# Engineering a nanobody against a CENP-V/GFA domain-containing protein

Target, a CENP-V/GFA domain-containing protein: MATAHYHGSCQCGSVSFEVDADLDHTVICNCSRCKRLGSTLAFAPREKFTLLSGEDKLSEYLFNKHKIHHFFCSTCGIESFAYADGPDGTPMVAVNANCLDGVDPRALKSQAFDGAAA

Starting nanobody, numbered sequentially along the chain: QVQLVESGGGPVEAGGSLRLSCAASGRSLSNYLLAWFRQAPGKEREFLSVLYWSGGTTSIADSVKGRFTMSRDPAKITVYLQMNGLKPEDTAVYYCAAGIWVLGYISYRASNYDDWGQGTQVTVSS

The predicted pose of the binder on its target:
């Protein structure tokens, strides 16, 4: 499956975005944050991500030596994306595929990543 | 799935050099880590080096720092391990592996790499 264009949102709809992402390359991570969220992550460069609404509804949580900026809706609590820099300094986004329109994350073939041991 | 084929192994005398190659195919390597591991008989796989494909950024294990260097050729979709100053203790099967970069992590654990080559034997004689 190639890169495709998706719309996504938190549960209540206040935070909405668009992203170009390749859902063949999704990840389920077991680090302390991700295991509690139950998120399915797809990664893209930040230039392929556009926040459409709800900037004033976002709360930020910094994780992993403040390298990862988790954003969740202050109204419904859903984390639909996170920011970090890639290994080469490129701004990156991780979107929660559970939040993408028209996508059933249970149908995705996700790779397991052992983030707890990192 | 990323398909990986290692080459360039073989016998070499102590103090010698070899360059291993790993040709990748099967899908785009955007957001992929490419890594070298080795496994000596009766031992667990040992992390040697990793390269982030998109940016070419590398990291190398302390045990081989100064002797081994990892690089890539984007046109050939290939990564290399240049091995200098080889010692008999470097004798092992050398593996290329591929995995997705995950937010905030560079992994040196074999279990975080989903795709593996068949390996290439390096034998260092005294």
């Amino acid at each position: 499956m190639a890169t495709a264009h998706y719309h996504g949102s938190c549960q209540c709809g206040s935070v909405s975005f668009e992203v170009d992402a390749d859902l063949d390359h999704t990840v389920i991570c077991n680090c302390s944050r991700c295991k509690r969220l139950g998120s399915t992550l797809a990664f893209a460069p930040r230039e392929k991500f556009t926040l459409l609404s709800g900037e004033d509804k976002l709360s930020e949580y910094l994780f992993n030596k403040h390298k990862i900026h988790h954003f969740f809706c202050s109204t419904c609590g859903i984390e639909s994306f996170a920011y970090a820099d890639g290994p080469d300094g490129t701004p990156m986004v991780a979107v929660n595929a559970n939040c993408l329109d028209g996508v059933d994350p249970r149908a995705l073939k996700s790779q397991a990543f052992d983030g707890a041991a990192a | 799935q990323v398909q990986l084929v290692e080459s360039g192994g073989g016998p070499v005398e102590a103090g010698g050099s070899l360059r291993l190659s790993c040709a990748a195919s099967g899908r785009s390597l955007s957001n992929y880590l490419l890594a070298w591991f080795r496994q000596a008989p009766g031992k667990e796989r040992e992390f040697l080096s990793v390269l982030y494909w998109s940016g070419g950024t590398t990291s190398i294990a302390d045990s081989v720092k100064g002797r081994f260097t990892m690089s890539r050729d984007p046109a050939k979709i290939t990564v290399y391990l240049q091995m200098n100053g080889l010692k008999p203790e470097d004798t092992a099967v050398y593996y290329c592996a591929a995995g997705i970069w995950v937010l905030g992590y560079i992994s040196y654990r074999a279990s975080n790499y989903d795709d593996w080559g068949q390996g290439t034997q390096v034998t260092v004689s005294s």

All structures and binding effects described here were computed, not measured.

## The CDR loops

Trial 1, I100L+N112Y, gave a poorer predicted binder than the starting nanobody. Both changes lay in CDR3, where one rearranged an aliphatic side chain and the other replaced a small amide with an aromatic ring. Neither design could be placed reliably on the target, so contacts offered no explanation.

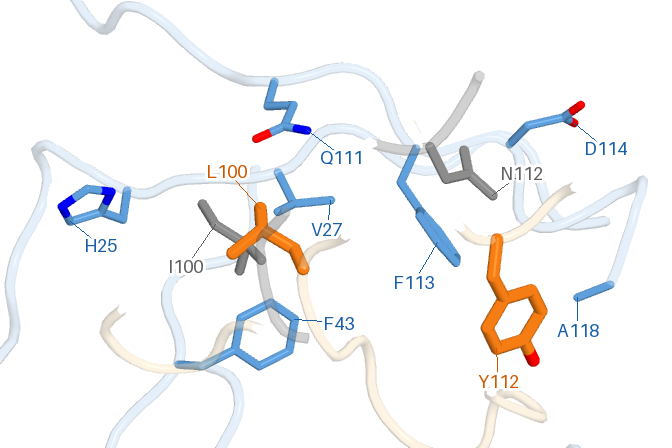
I100L+N112Y near target Val27, Gln111 and Phe113, with old side chains in gray, new ones in orange and target residues in blue. Dashes in these pictures mark polar contacts in a single prediction; only those that persist from model to model count as bonds in the text.

In trial 2, Y32A+L103K was predicted to be damaging. It removed a ring from CDR1 and put a positive charge into CDR3, but the binding mode remained uncertain and neither change could be singled out.

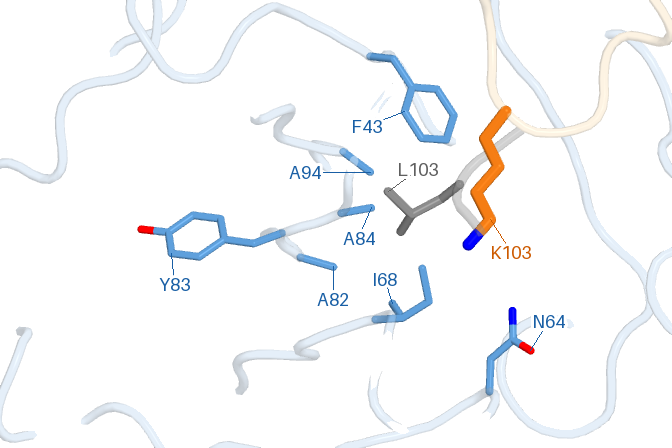
L103K with target Phe43, Asn64, Ile68 and Ala84.

Trial 3 made Y52M in CDR2 and was predicted to destabilize the complex. A flexible thioether replaced a phenol ring, again without a dependable structure to interpret. The starting nanobody remained the parent sequence, the best design so far and the basis for the next trial.

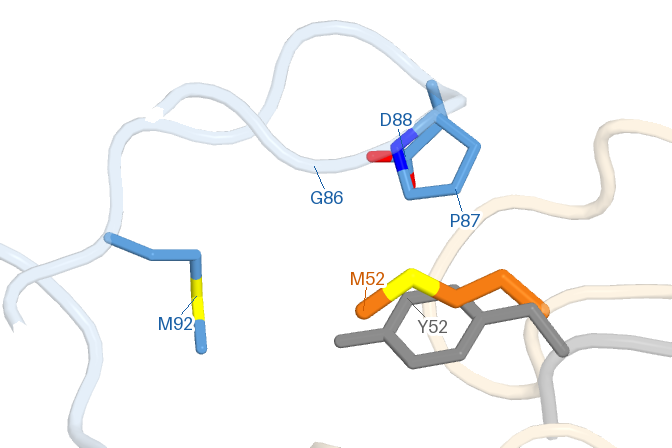
Y52M beside target Gly86, Pro87, Asp88 and Met92.

## CDR3 and the target's strands

Trial 4, L103Y in CDR3, was predicted to stabilize the complex greatly. The nanobody now adopted a well-defined position, with its Tyr103 against target Leu41, Phe43, Ile68, Ala84 and Ala94. These strand residues form a hydrophobic surface, which a broad aromatic ring probably covered better than leucine could. This variant became the parent sequence.

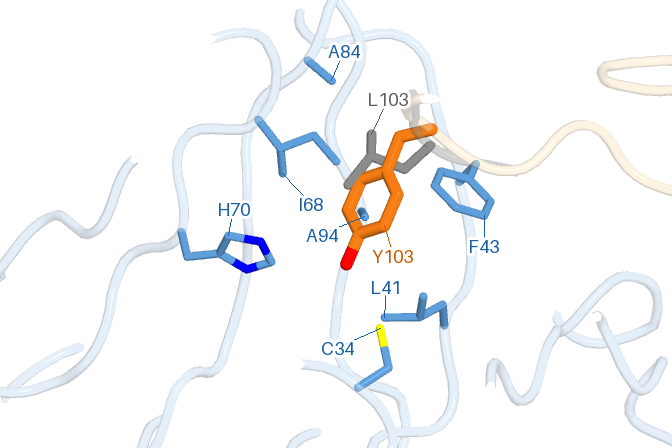
L103Y among target Leu41, Phe43, Ile68, Ala84 and Ala94.

Y103E+S111L, in trial 5, produced a far poorer predicted binder. Its placement on the target was no longer reliable. Binder Ser111 had made no consistent contact, whereas glutamate at 103 would bring a charge to a nonpolar surface. That made Y103E the likelier cause, although it was not tested alone.

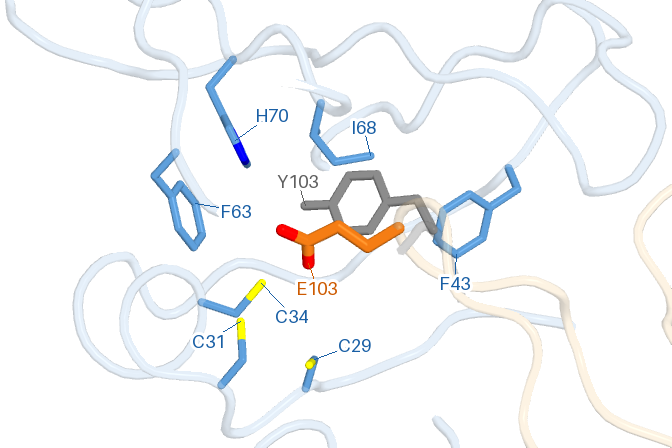
Y103E with target Phe43, Phe63, Ile68 and His70.

Trial 6 introduced V102F, which was predicted to be damaging. Binder Val102 had touched target Val27, Phe43 and Phe113, and phenylalanine kept these while reaching Cys29 and Leu41. Farther along CDR3, however, Tyr105 lost target Gly115 and Ser107 lost target Phe113. The larger ring may have gained its contacts by displacing the rest of the loop.

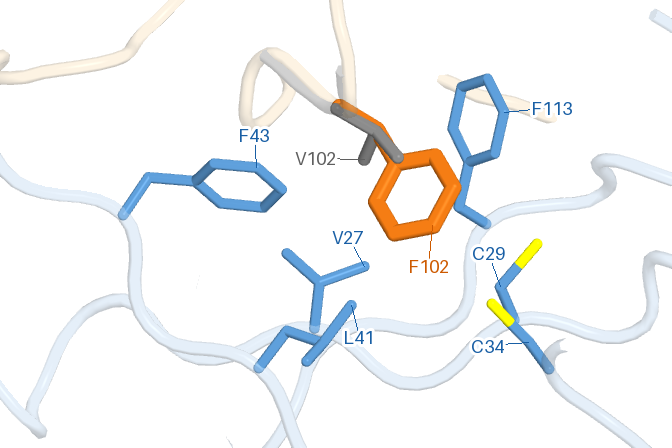
V102F among target Val27, Cys29, Leu41, Phe43 and Phe113.

In trial 7, V102I+Y105I was predicted to destabilize the complex severely. Binder Tyr105 had rested against target Phe113, Gly115 and Ala118, but the variant had no clear binding mode. Either the loss of that flat ring or the extra bulk at 102 could have unsettled CDR3.

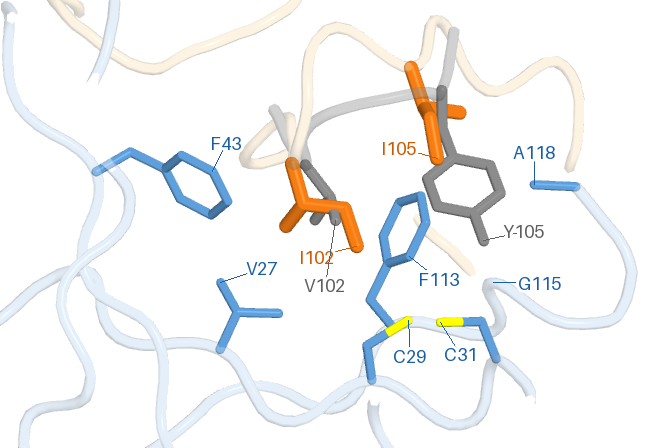
V102I+Y105I with target Val27, Phe43, Phe113, Gly115 and Ala118.

## CDR2 and the ends and middle of CDR3

Trial 8, T58I+D114Q, was predicted to be advantageous. In CDR2, Thr58 had lacked a stable partner, while Ile58 reached target Pro87. At the end of CDR3, Gln114 lay against target Gln111, as aspartate had. The new nonpolar contact or the removal of a negative charge may have helped, but their effects were not separated. Both changes entered the parent sequence.

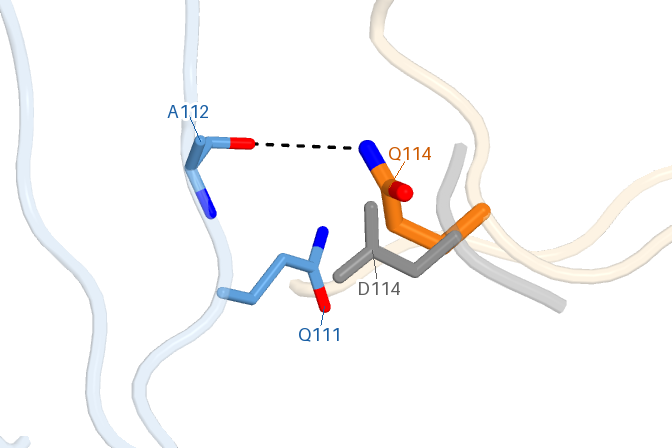
D114Q beside target Gln111 and Ala112.

Trial 9 combined Y52L+Q114Y and yielded a much poorer predicted binder. Binder Tyr52 had spanned target Pro87 and Asp88, whereas leucine touched only Pro87. Binder Tyr114 retained target Gln111 and added packing and a backbone hydrogen bond at Ala112. Meanwhile, binder Gly104, Tyr105 and Ile106 lost interactions with target Asn64, Gly115 and Pro87, respectively, suggesting that a local gain was outweighed by wider losses.

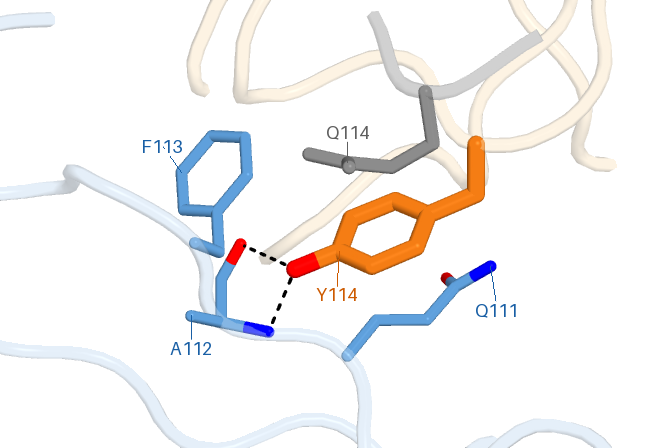
Q114Y with target Gln111, Ala112 and Phe113.

G55D+Y103L, in trial 10, was predicted to be highly damaging. The nanobody could no longer be positioned with confidence. Returning to leucine undid the favorable change at 103, and aspartate in place of CDR2 Gly55, which had only grazed target Asp88, may have added repulsion between like charges.

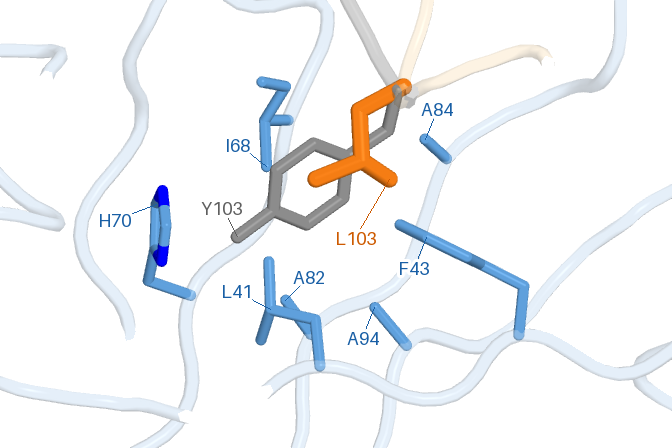
Y103L among target Leu41, Phe43, Ile68, Ala84 and Ala94.

## The center of CDR3 and neighboring CDR1

In trial 11, G104H was predicted to destabilize the complex markedly. The backbone of binder Gly104 had formed a hydrogen bond with target Asn64. Histidine also bonded to Asn64 and touched target Lys67 and Ile68, but binder Tyr103 lost target Ala84. Glycine permits backbone angles that other residues disfavor, and that freedom may have helped seat the adjacent tyrosine.

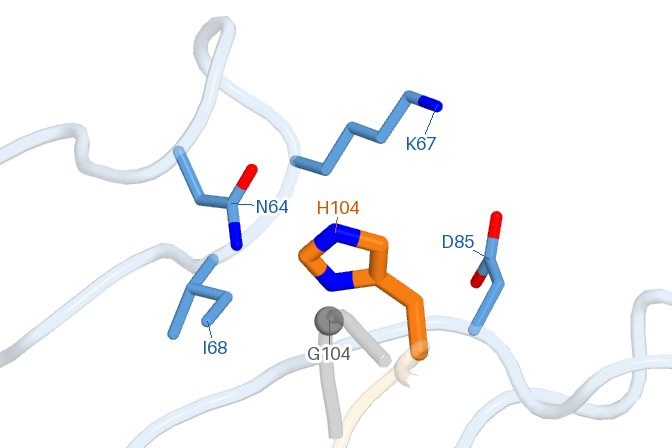
G104H beside target Asn64, Lys67 and Ile68.

Trial 12, N31D in CDR1, gave a poorer predicted binder. Asparagine had lightly brushed target Phe43 and Met92, and aspartate was similarly marginal at His25 and Phe43. CDR3 gained some packing, but Trp101 lost target Asp85, Tyr105 lost target Gly115, and Gly104 lost its hydrogen bond. A new charge at the edge may therefore have shifted the center of the interface.

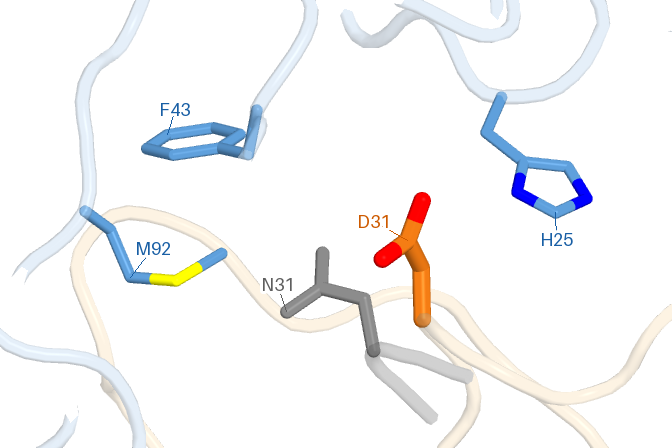
N31D near target His25, Phe43 and Met92.

For Y103L+Y105I, in trial 13, the prediction was strong destabilization of the complex. Binder Leu103 stayed on the hydrophobic surface but fell short of target Leu41, while binder Ile105 kept target Phe113 and lost Gly115 and Ala118. A new contact between binder Ile100 and target Phe43 did not compensate. Both aliphatic residues apparently lacked tyrosine's reach, though their separate costs were unknown.

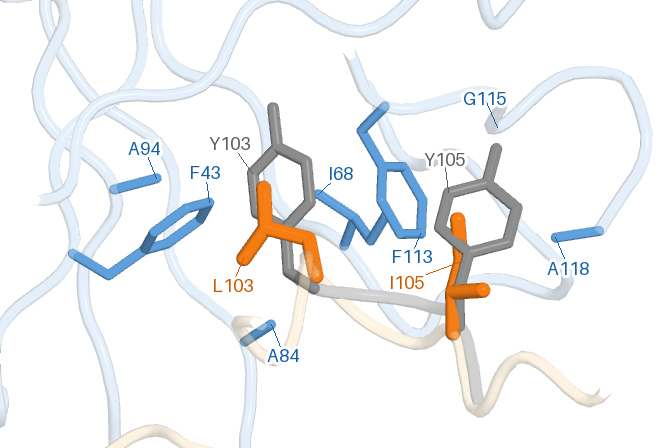
Y103L+Y105I with target Phe43, Ile68, Phe113, Gly115 and Ala118.

Trial 14 made W101D in CDR3 and was predicted to be very damaging. Binder Trp101 had lain across target Asp85, Gly86, Pro87 and Met92, of which aspartate retained only Pro87. The hydrogen bond to target Asn64 also passed from binder Gly104 to Tyr105. A small carboxylate probably covered too little surface and was ill suited to a stretch containing target Asp85 and Asp88.

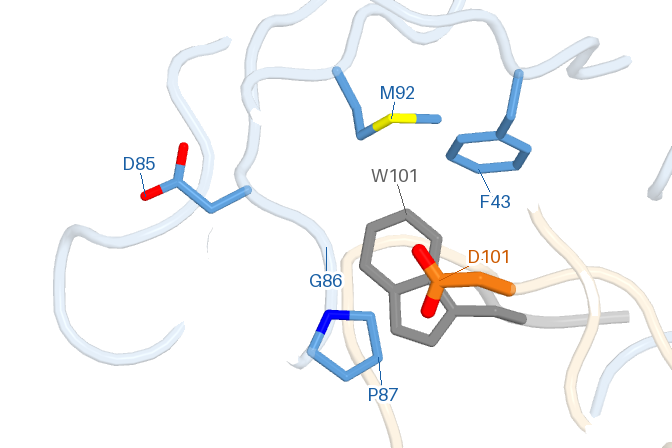
W101D beside target Asp85, Gly86, Pro87 and Met92.

With Y103P, trial 15 produced a far poorer predicted binder. Proline kept target Phe43, Ile68 and Ala84 but missed Leu41 and Ala94, and binder Ile106 lost target Pro87. Like leucine, proline seemed too small for this site, and its constrained backbone may also have distorted the loop.

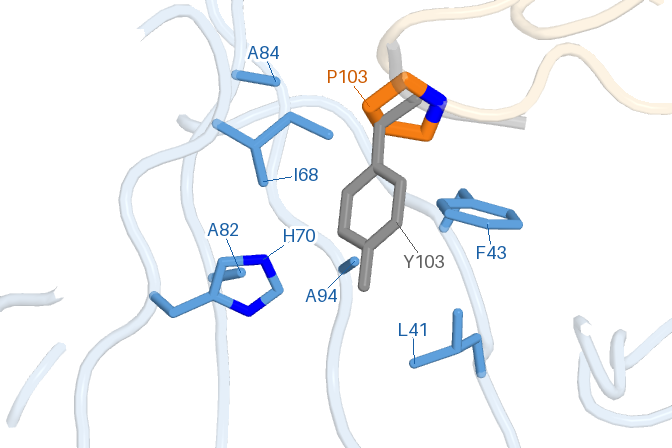
Y103P among target Leu41, Phe43, Ile68, Ala84 and Ala94.

## CDR1 and the flanks of the interface

Trial 16, S30F+Y32R in CDR1, was predicted to stabilize the complex. Binder Ser30 had made no lasting contact, but Phe30 settled against target Phe43, Ala44, Pro45 and Met92. Binder Arg32, like the tyrosine before it, only skimmed target His25. Target Met92 traded binder Trp101 for Asn31, while binder Arg27 lost a hydrogen bond to target His25 and binder Val102 lost target Phe43. The new hydrophobic packing plausibly outweighed these losses, although S30F was not tested alone. Both changes were carried into the parent sequence.

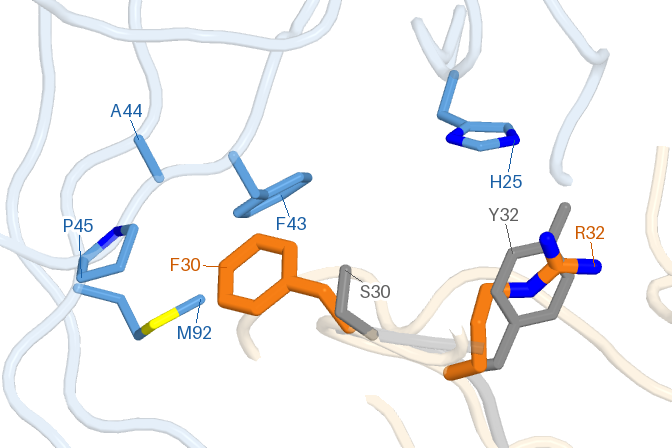
S30F+Y32R with target His25, Phe43, Ala44, Pro45 and Met92.

In trial 17, F30V+Y105W was predicted to be strongly damaging. Binder Val30 held none of phenylalanine's contacts, while Trp105 kept those of tyrosine and added target Cys31. Binder Trp101 and Val102 regained target Met92 and Phe43, respectively. The missing ring at 30 was the more evident loss, but a penalty from the bulkier tryptophan could not be excluded.

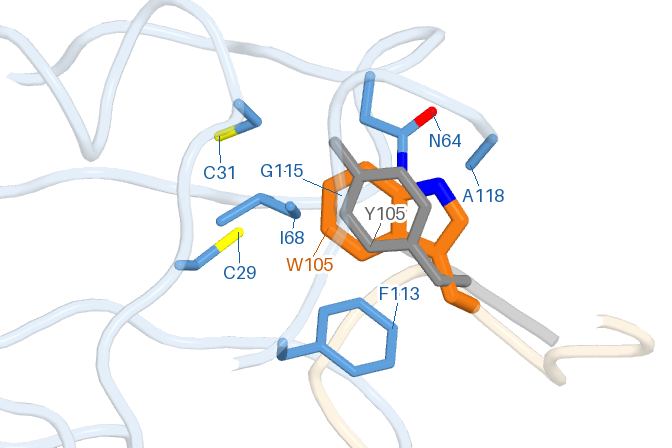
Y105W near target Cys31, Phe113, Gly115 and Ala118.

## The whole interface

The best design came from trial 16 and carried S30F+Y32R+T58I+L103Y+D114Q. It was a far better predicted binder than the starting nanobody, with a confidently modelled interface.

Final sequence: QVQLVESGGGPVEAGGSLRLSCAASGRSLFNRLLAWFRQAPGKEREFLSVLYWSGGTISIADSVKGRFTMSRDPAKITVYLQMNGLKPEDTAVYYCAAGIWVYGYISYRASNYQDWGQGTQVTVSS

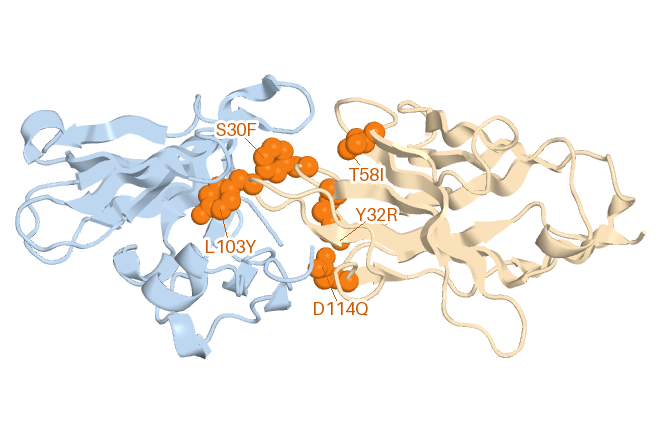
The final complex, with the target in pale blue, the binder in pale orange and side chains that differ from the start as orange spheres.

The predictions favor a binder that covers the target's hydrophobic strands and adjoining loops with aromatic side chains from CDR3. The clearest cases are binder Tyr103, on the surface around target Leu41, Phe43 and Ile68, and binder Trp101, against target Phe43, Gly86 and Pro87. Beside these rings, small residues are preferred: valine at 102, and glycine at 104, whose backbone bonds to target Asn64.

Paired changes give less direct support to binder Tyr105 against target Phe113, binder Phe30 near target Pro45 and Met92, and binder Tyr52 over target Pro87 and Asp88. Binder Ile58 and Gln114 are favored as a pair. The modelled interface also includes untested polar contacts, among them salt bridges from binder Arg27 to target Asp22 and Asp24 and a hydrogen bond from binder Ser54 to target Asp88.

The predictions argue against shrinking the interface aromatics, placing acidic residues at binder position 31 or 101 and probably 103, and putting rings at 102 or 104. They favor added contacts that leave the central CDR3 rings well seated, since a larger side chain can touch more of the target and still give a poorer predicted binder.